# Exploring an antibody interface with UreE

The target was urease accessory protein UreE 1 from Pseudomonas syringae pv. tomato: MLILDRILGQASDPALADRLHDLSHAGQVETLSLSGSDIQRHRLRLASDRGTDCAIRLERHQQLRNGSVLMLDSQRAIVVQMQDQHYLDLLPRDSAAALELGYFAGNMHWAVRFAGDTLQIPLNGPEADYLERLAPMLADGRVRRA

The starting binder was an antibody Fv with a heavy and a light chain: VH: QVQLQESGPGLVKPSETLSLTCTVSGFSISDSSWHWVRQAPGKGLEWLGVIFDDGDTEYNTPFTSRLTISVDTSKNQFSLKLSSVTAADTAVYYCARSYAGALDHWGQGTLVTVSS VL: EIVLTQSPDFQSVTPKEKVTITCRASQSVSNRVHWYQQKPDQSPKLLIKHASTLQSGIPSRFSGSGSGTDFTLTINSLEAEDAATYYCQQVYEQPLTFGQGTKLEIK

Predicted complex (target, then binder):
Amino acid sequence: MLILDRILGQASDPALADRLHDLSHAGQVETLSLSGSDIQRHRLRLASDRGTDCAIRLERHQQLRNGSVLMLDSQRAIVVQMQDQHYLDLLPRDSAAALELGYFAGNMHWAVRFAGDTLQIPLNGPEADYLERLAPMLADGRVRRA
Amino acid sequence: QVQLQESGPGLVKPSETLSLTCTVSGFSISDSSWHWVRQAPGKGLEWLGVIFDDGDTEYNTPFTSRLTISVDTSKNQFSLKLSSVTAADTAVYYCARSYAGALDHWGQGTLVTVSS
Amino acid sequence: EIVLTQSPDFQSVTPKEKVTITCRASQSVSNRVHWYQQKPDQSPKLLIKHASTLQSGIPSRFSGSGSGTDFTLTINSLEAEDAATYYCQQVYEQPLTFGQGTKLEIK
């Protein structure tokens, strides 16, 4: 049972990208497939896509995200992958709110997508963290959940 | 400052149960993982097991049938029980805190002798 | 289970010398090795985390290196107070295991 007690970074981090790319070409990247409920946990045990028995044992202040790197050495990497991509759907009140929301989401570097009048934020971690950042716009009615 | 202190009987008869308590001060026992490690006289360190913040335990393979680690959050304590002891269980027993995968705080250790 | 083999088992050393202790794992453990110091009649004390990270409060004469199977603890300019037994520990895989120890004595 392999112990994974640290988040080393994110797969999207430029500092890790070349190493992960090289390991991926060598067939040395393993994935841990987590549900939305699993990603909120600090301790769980599951098998990787290659059958490696893994125990995630994070400190309480650490938060798993889609793309979290839990192991990275010269022989392999282990990366978290969410089973389903979940979105937070937001509906701006009017065109001015839509501009403010779009600008805010851009500053947060959220890879949003658009569906009509709805802005969709991909959730790579707990929904509560996103709602906290959006709280001013939700509280004054500029934006609502769709 | 995190401090750990082992307590319990220093002498246990063969076939009986060794029982120790670690009292934790300066830190909430619910916020970390807690280990027992032992050292036979003149020998190296042997990891016995761990209890996590959710109450789950993991034991070293030879001890899975004899070892129980438990926590009492109201007393900020965790405990070790090792059943069916023999002279081979004579050792200094340490409790320790795990943080970021490392044992960063240790108790002073307590010698337990298994003898008739 | 992962076996850690330390070398040497024992070394008698002169103050101010450089001392190197090795730890070899029976399989790759990435950088998931910690080092501990145990002075006579004392509890172990964490020195090095994750092969090379110096624990807060530990003198800078201590350093660690390595990854995979081969790890090294180095004491630059040994002091008399460094007379102790040193242990490596792997935390890569259950069960957690320690090396057999390396005892340093001062001449």

The site combined the target's N-terminal residues and a neighbouring strand with a basic patch around Arg43, Arg57 and Arg60. The light chain covered the N-terminal side, while acidic residues on the heavy chain faced the arginines. Numbering here is sequential along each chain and follows no antibody scheme.

All structures and outcomes were computed rather than measured, so every statement about binding is a prediction. Each round applied one or two swaps to the best design so far, called the reference.

## The heavy loops and the basic patch

Round 1 tried heavy D53Y, and its predicted binding trailed that of the reference. Heavy Asp53 had formed a salt bridge with target Arg60. Tyrosine instead lay against that arginine and hydrogen-bonded to the backbone of target Leu58. A compact negative side chain probably suited this positive surface better than a neutral ring.

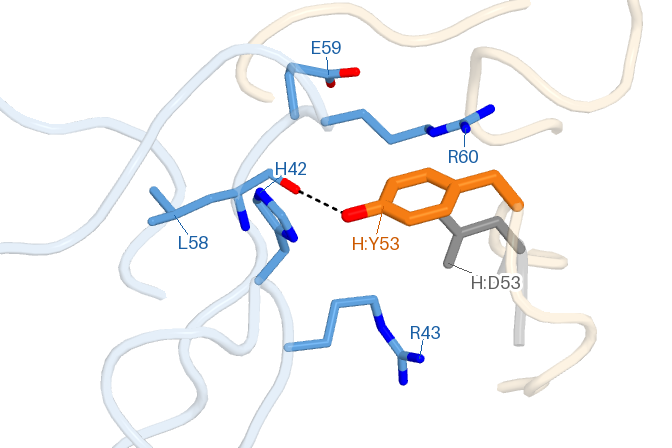
Heavy D53Y beside target His42, Arg43, Leu58, Glu59 and Arg60, with the old side chain gray, the new one orange and target residues blue. Each close-up shows one of several predicted models, with close polar atoms joined by dashes; the text follows the consensus of the predictions, so the two can differ.

Round 2 paired heavy A100G with light E93K, and the modelled interaction was essentially unaffected. Heavy Gly100 kept the hydrogen bond to target Glu59, which needed only its backbone. Light Lys93, like the glutamate before it, merely grazed the target's N-terminus, which may explain why a charge reversal was tolerated. Neither swap was kept.

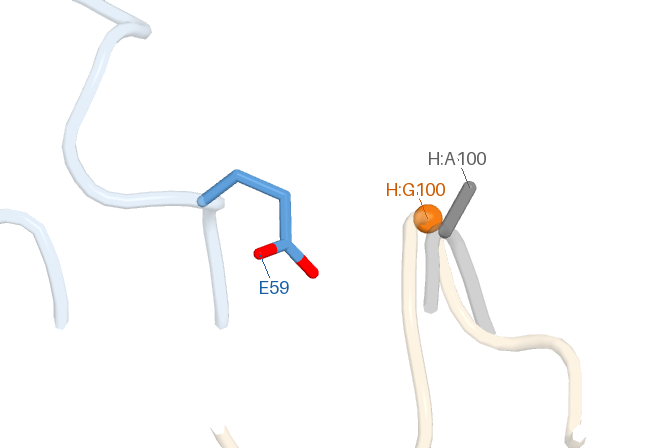
Heavy A100G beside target Glu59.

In round 3, heavy S33D with light E93K was predicted to make the binder far less potent than the reference. Heavy Ser33 had made no lasting contact with the target, and light Glu93 very little. The variant could not be placed reliably on the target, so contacts did not explain the drop, and the pair was discarded.

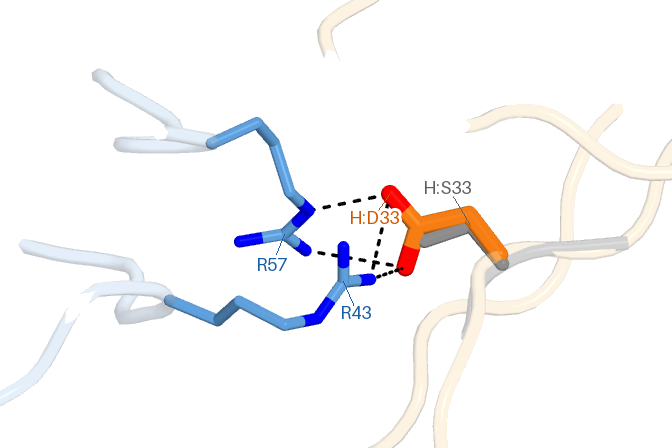
Heavy S33D near target Arg43 and Arg57, with the old binder laid onto the new pose.

## The light loops, CDR-H3 and the target's N-terminus

Round 4 combined heavy F52Y and light Q94M, which greatly hindered predicted binding. Heavy Phe52 had rested against target Arg43 and Arg57. Light Gln94 had touched target Met1, Ile3 and Arg57, sharing a backbone hydrogen bond with Met1. The swaps added a hydroxyl at one contact and removed a polar amide at the other, but without a trustworthy structure or separate tests, neither could be blamed.

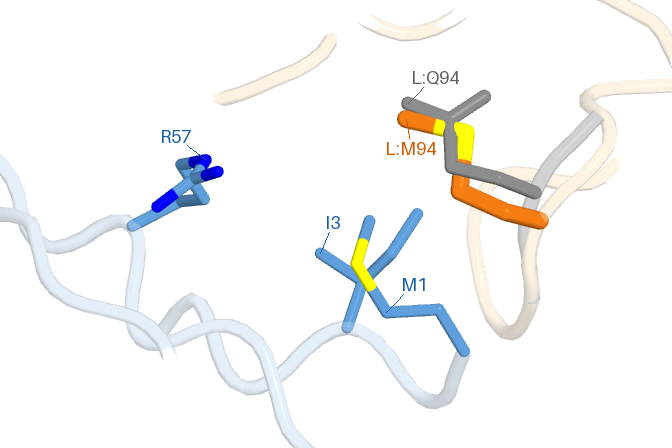
Light Q94M beside target Met1, Ile3 and Arg57.

Round 5 brought heavy G101K and light E93Y: computed binding went sharply down against the reference. Heavy Gly101 had only brushed target Asp5, and light Glu93 had skimmed target Met1 and Ile3. Both swaps added bulk and made the binder more positive, a possible liability at an arginine-rich site, although no dependable pose emerged to support that idea.

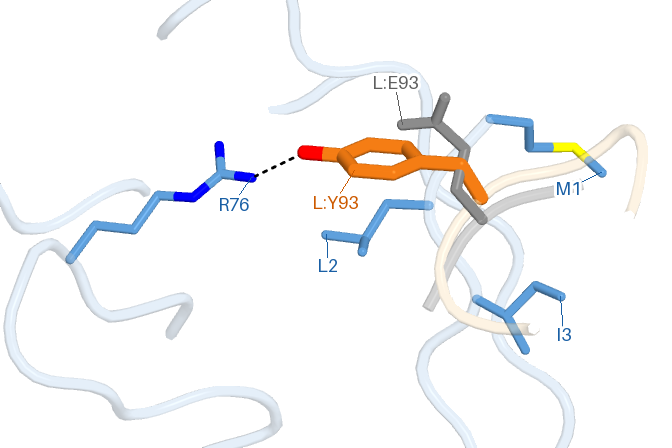
Light E93Y beside target Met1, Leu2, Ile3 and Arg76.

Round 6 tested light S30N with light R32M, and predicted binding fell far behind that of the reference. Light Ser30 had hydrogen-bonded to target Asp73. Light Arg32 had formed a salt bridge with target Asp5 and hydrogen bonds to the backbone of target Ile3 and Leu70. Methionine offers neither the charge nor the side-chain donors for that job. This was a plausible cause, though the second swap and an uncertain pose left it unproven.

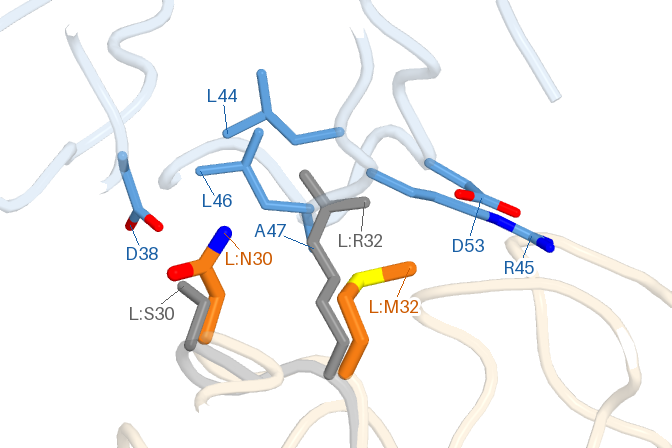
Light R32M and S30N with target Asp38, Leu44, Arg45, Leu46, Ala47 and Asp53, with the old binder laid onto the new pose.

Round 7 introduced heavy G101E and light N31S, and the modelled interaction held about level. Where glycine had hardly reached the target, heavy Glu101 met target Ile3 and Asp5 and formed a salt bridge with Arg57. Light Ser31 gave up asparagine's faint contact with target Arg6, and light Arg32 lost its bond to target Ile3. Gains and losses may have cancelled, and the reference stayed.

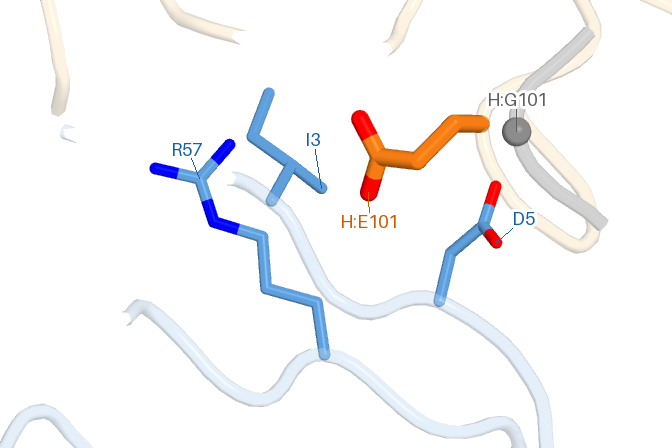
Heavy G101E beside target Ile3, Asp5 and Arg57.

In round 8, light Y92F was predicted to leave the binder about as potent as the reference. Removing the hydroxyl cost a hydrogen bond to target Arg76, but the ring still nestled against target Leu2 and Met71, and the backbone still paired with target Ile3. Ring and backbone therefore seemed to matter more than the hydroxyl. Tyrosine was retained.

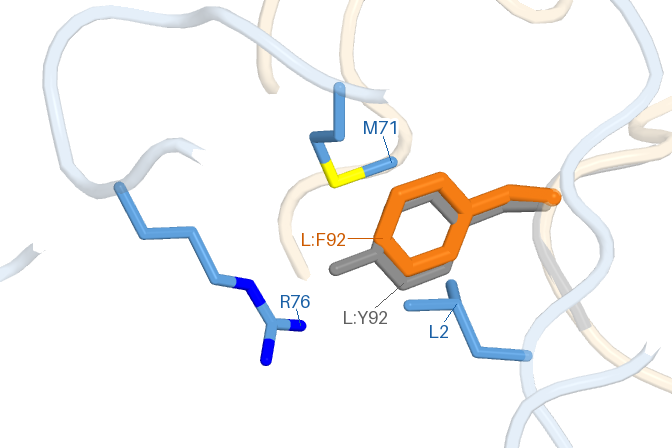
Light Y92F beside target Leu2, Met71 and Arg76.

Round 9 tried light Q94W alone, which severely hindered predicted binding. Glutamine had fitted against target Met1, Ile3 and Arg57, whereas the tryptophan variant found no convincing placement. Its fused rings may have been too bulky to fit while the backbone stayed bonded to target Met1.

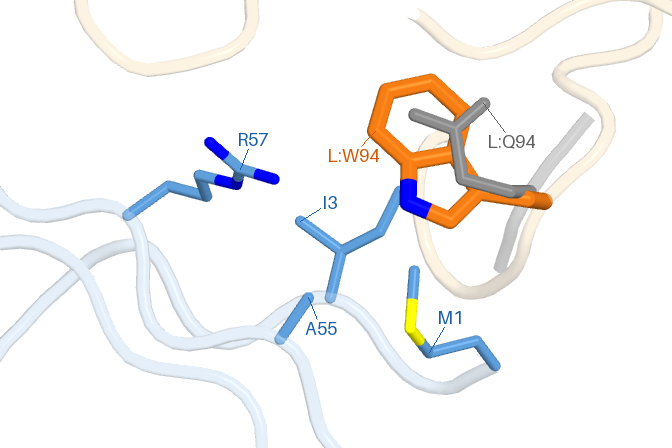
Light Q94W beside target Met1, Ile3, Ala55 and Arg57.

Round 10 joined heavy D53E to light Q94R: expected binding went far down against the reference, still the starting design. Glutamate lengthened the side chain that had paired with target Arg60, and arginine put a positive charge where glutamine had touched target Arg57. Either poor geometry or repulsion could have contributed, but the structure was too uncertain to tell.

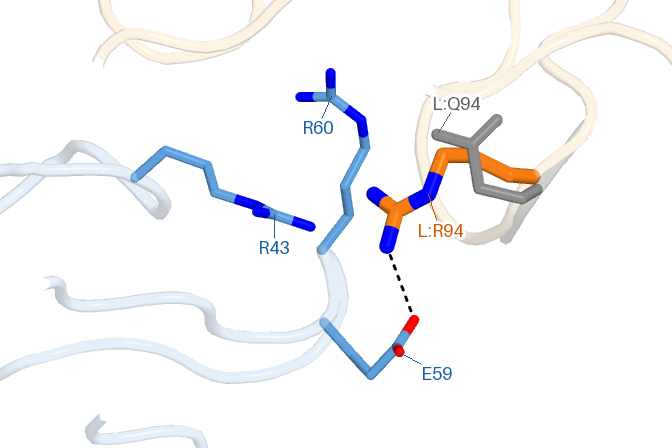
Light Q94R with target Arg43, Glu59 and Arg60, with the old binder laid onto the new pose.

## Along the target from Met1 to Arg6

Round 11 combined light N31D and light Q94Y, and predicted binding surpassed that of the reference. Light Asn31 had scarcely met target Arg6, but aspartate, similar in size and negatively charged, formed a salt bridge with it. Light Tyr94 kept the backbone bond to target Met1 and the packing with Met1 and Ile3, while leaving Arg57.

Elsewhere, heavy Asp56 gained a salt bridge to target Arg57, and light Arg32 came close to the like charge of target Arg6. This variant became the reference.

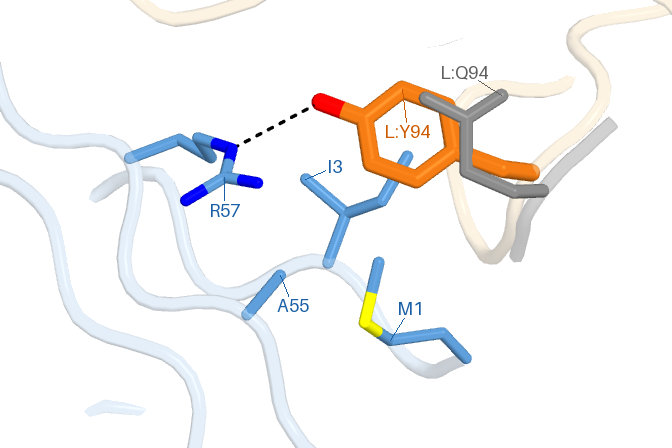
Light Q94Y beside target Met1, Ile3, Ala55 and Arg57.

Round 12 applied light Y94Q, and the modelled interaction benefited slightly. Glutamine held target Met1 and Ile3 as tyrosine had. The heavy chain's contacts shifted, with its Asp56 trading target Arg57 for Arg43, but no clear cause for the small gain stood out.

This new reference differed from the start only by light N31D. That isolated the aspartate as the source of the predicted improvement so far, probably through its pairing with target Arg6.

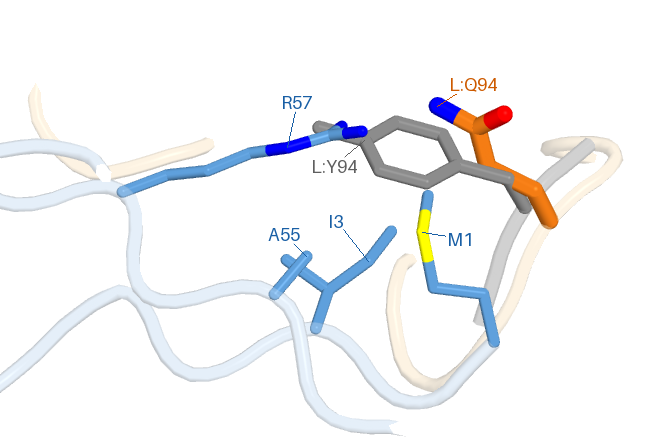
Light Y94Q beside target Met1, Ile3, Ala55 and Arg57.

In round 13, heavy E58N with light R32S was predicted to make the binder far less potent, and the reference stood. Heavy Glu58 had only glancing contacts by then, while light Arg32 still held target Asp5 and the backbone of target Leu70. Short, neutral serine was unlikely to replace those bonds. No reliable pose was found, and as in round 6, suspicion fell on losing the arginine without a single swap to confirm it.

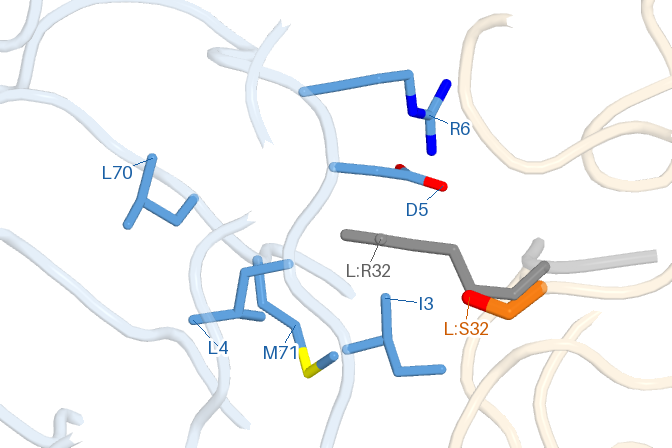
Light R32S beside target Ile3, Leu4, Asp5, Arg6, Leu70 and Met71.

## Around target Arg43, Arg45 and Arg57

Round 14 paired heavy S33D with light Q94Y, which helped predicted binding and set a new reference. Where serine had no steady partner, heavy Asp33 formed salt bridges with target Arg43 and Arg57. Heavy Phe52 moved from those arginines to target Met1 and Arg45, while light Tyr94 preserved glutamine's contacts.

Only heavy S33D separated this variant from the lower-ranked design of round 11, so the aspartate earned the credit in this background. The same swap had fared badly in round 3, alongside light Lys93 and without light Asp31 or Tyr94. Its value apparently depended on the rest of the binder.

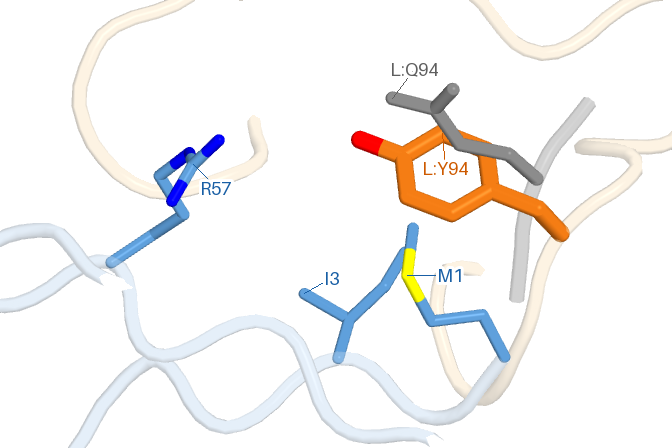
Light Q94Y beside target Met1, Ile3 and Arg57.

Round 15 brought heavy D31W and heavy E58K: computed binding went down against the reference. Heavy Trp31, like the aspartate it replaced, only skirted target Arg43 and Arg60. Heavy Lys58 kept glutamate's contact with target Met1 but placed a positive charge near target Arg45, which also lost its packing with heavy Phe52. Repulsion was a plausible cause, though the swaps were not tested apart. Neither was kept.

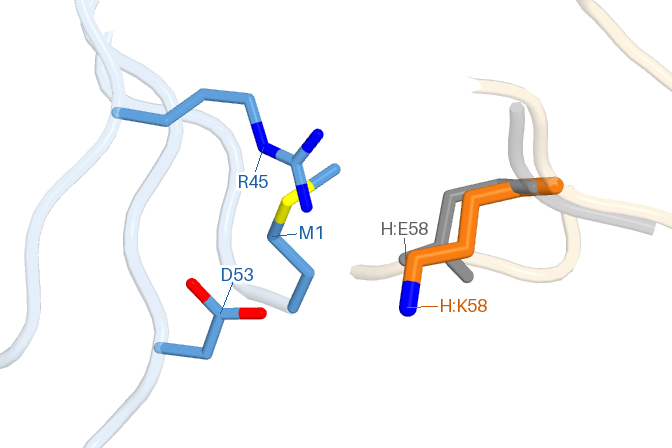
Heavy E58K beside target Met1, Arg45 and Asp53.

## The whole interface

The best design came from round 14 and carried heavy S33D, light N31D and light Q94Y. It was predicted to bind far better than the start, with a confidently modelled interface.

Its sequence was: VH: QVQLQESGPGLVKPSETLSLTCTVSGFSISDSDWHWVRQAPGKGLEWLGVIFDDGDTEYNTPFTSRLTISVDTSKNQFSLKLSSVTAADTAVYYCARSYAGALDHWGQGTLVTVSS VL: EIVLTQSPDFQSVTPKEKVTITCRASQSVSDRVHWYQQKPDQSPKLLIKHASTLQSGIPSRFSGSGSGTDFTLTINSLEAEDAATYYCQQVYEYPLTFGQGTKLEIK

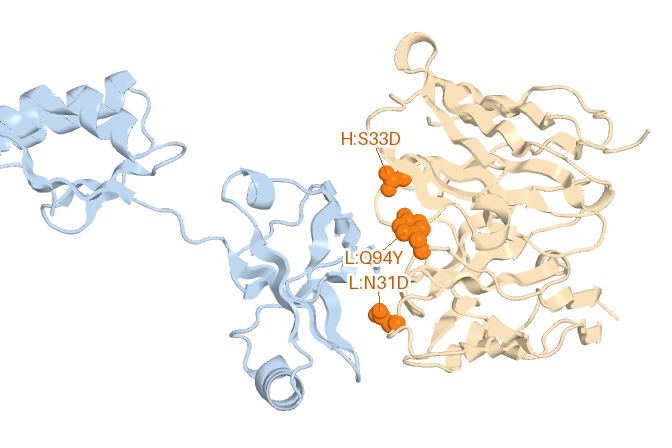
The final complex, with the target pale blue, the binder pale orange and side chains that differ from the start as orange spheres.

The predictions favored short acidic side chains facing the target's arginines. Light Asp31 paired with target Arg6, heavy Asp33 and Asp53 with target Arg43 and Arg57, and heavy Asp56 with target Arg45. Positive residues belonged where the target offered an acid, with light Arg32 at target Asp5 and light Lys49 at target Glu59. An extra salt bridge did not guarantee a gain, as the heavy Glu101 variant showed.

At the target's N-terminus, the predictions favored backbone hydrogen bonds supported by packing. Light position 92 accepted tyrosine or phenylalanine against target Leu2 and Met71, and light position 94 accepted glutamine or tyrosine against target Met1 and Ile3.

The clearest things to avoid were tryptophan at light 94 and tyrosine at heavy 53. On the weaker evidence of paired swaps, the predictions also favored keeping light Arg32 and heavy Phe52, and avoiding positive charge at heavy 58, heavy 101 and light 94.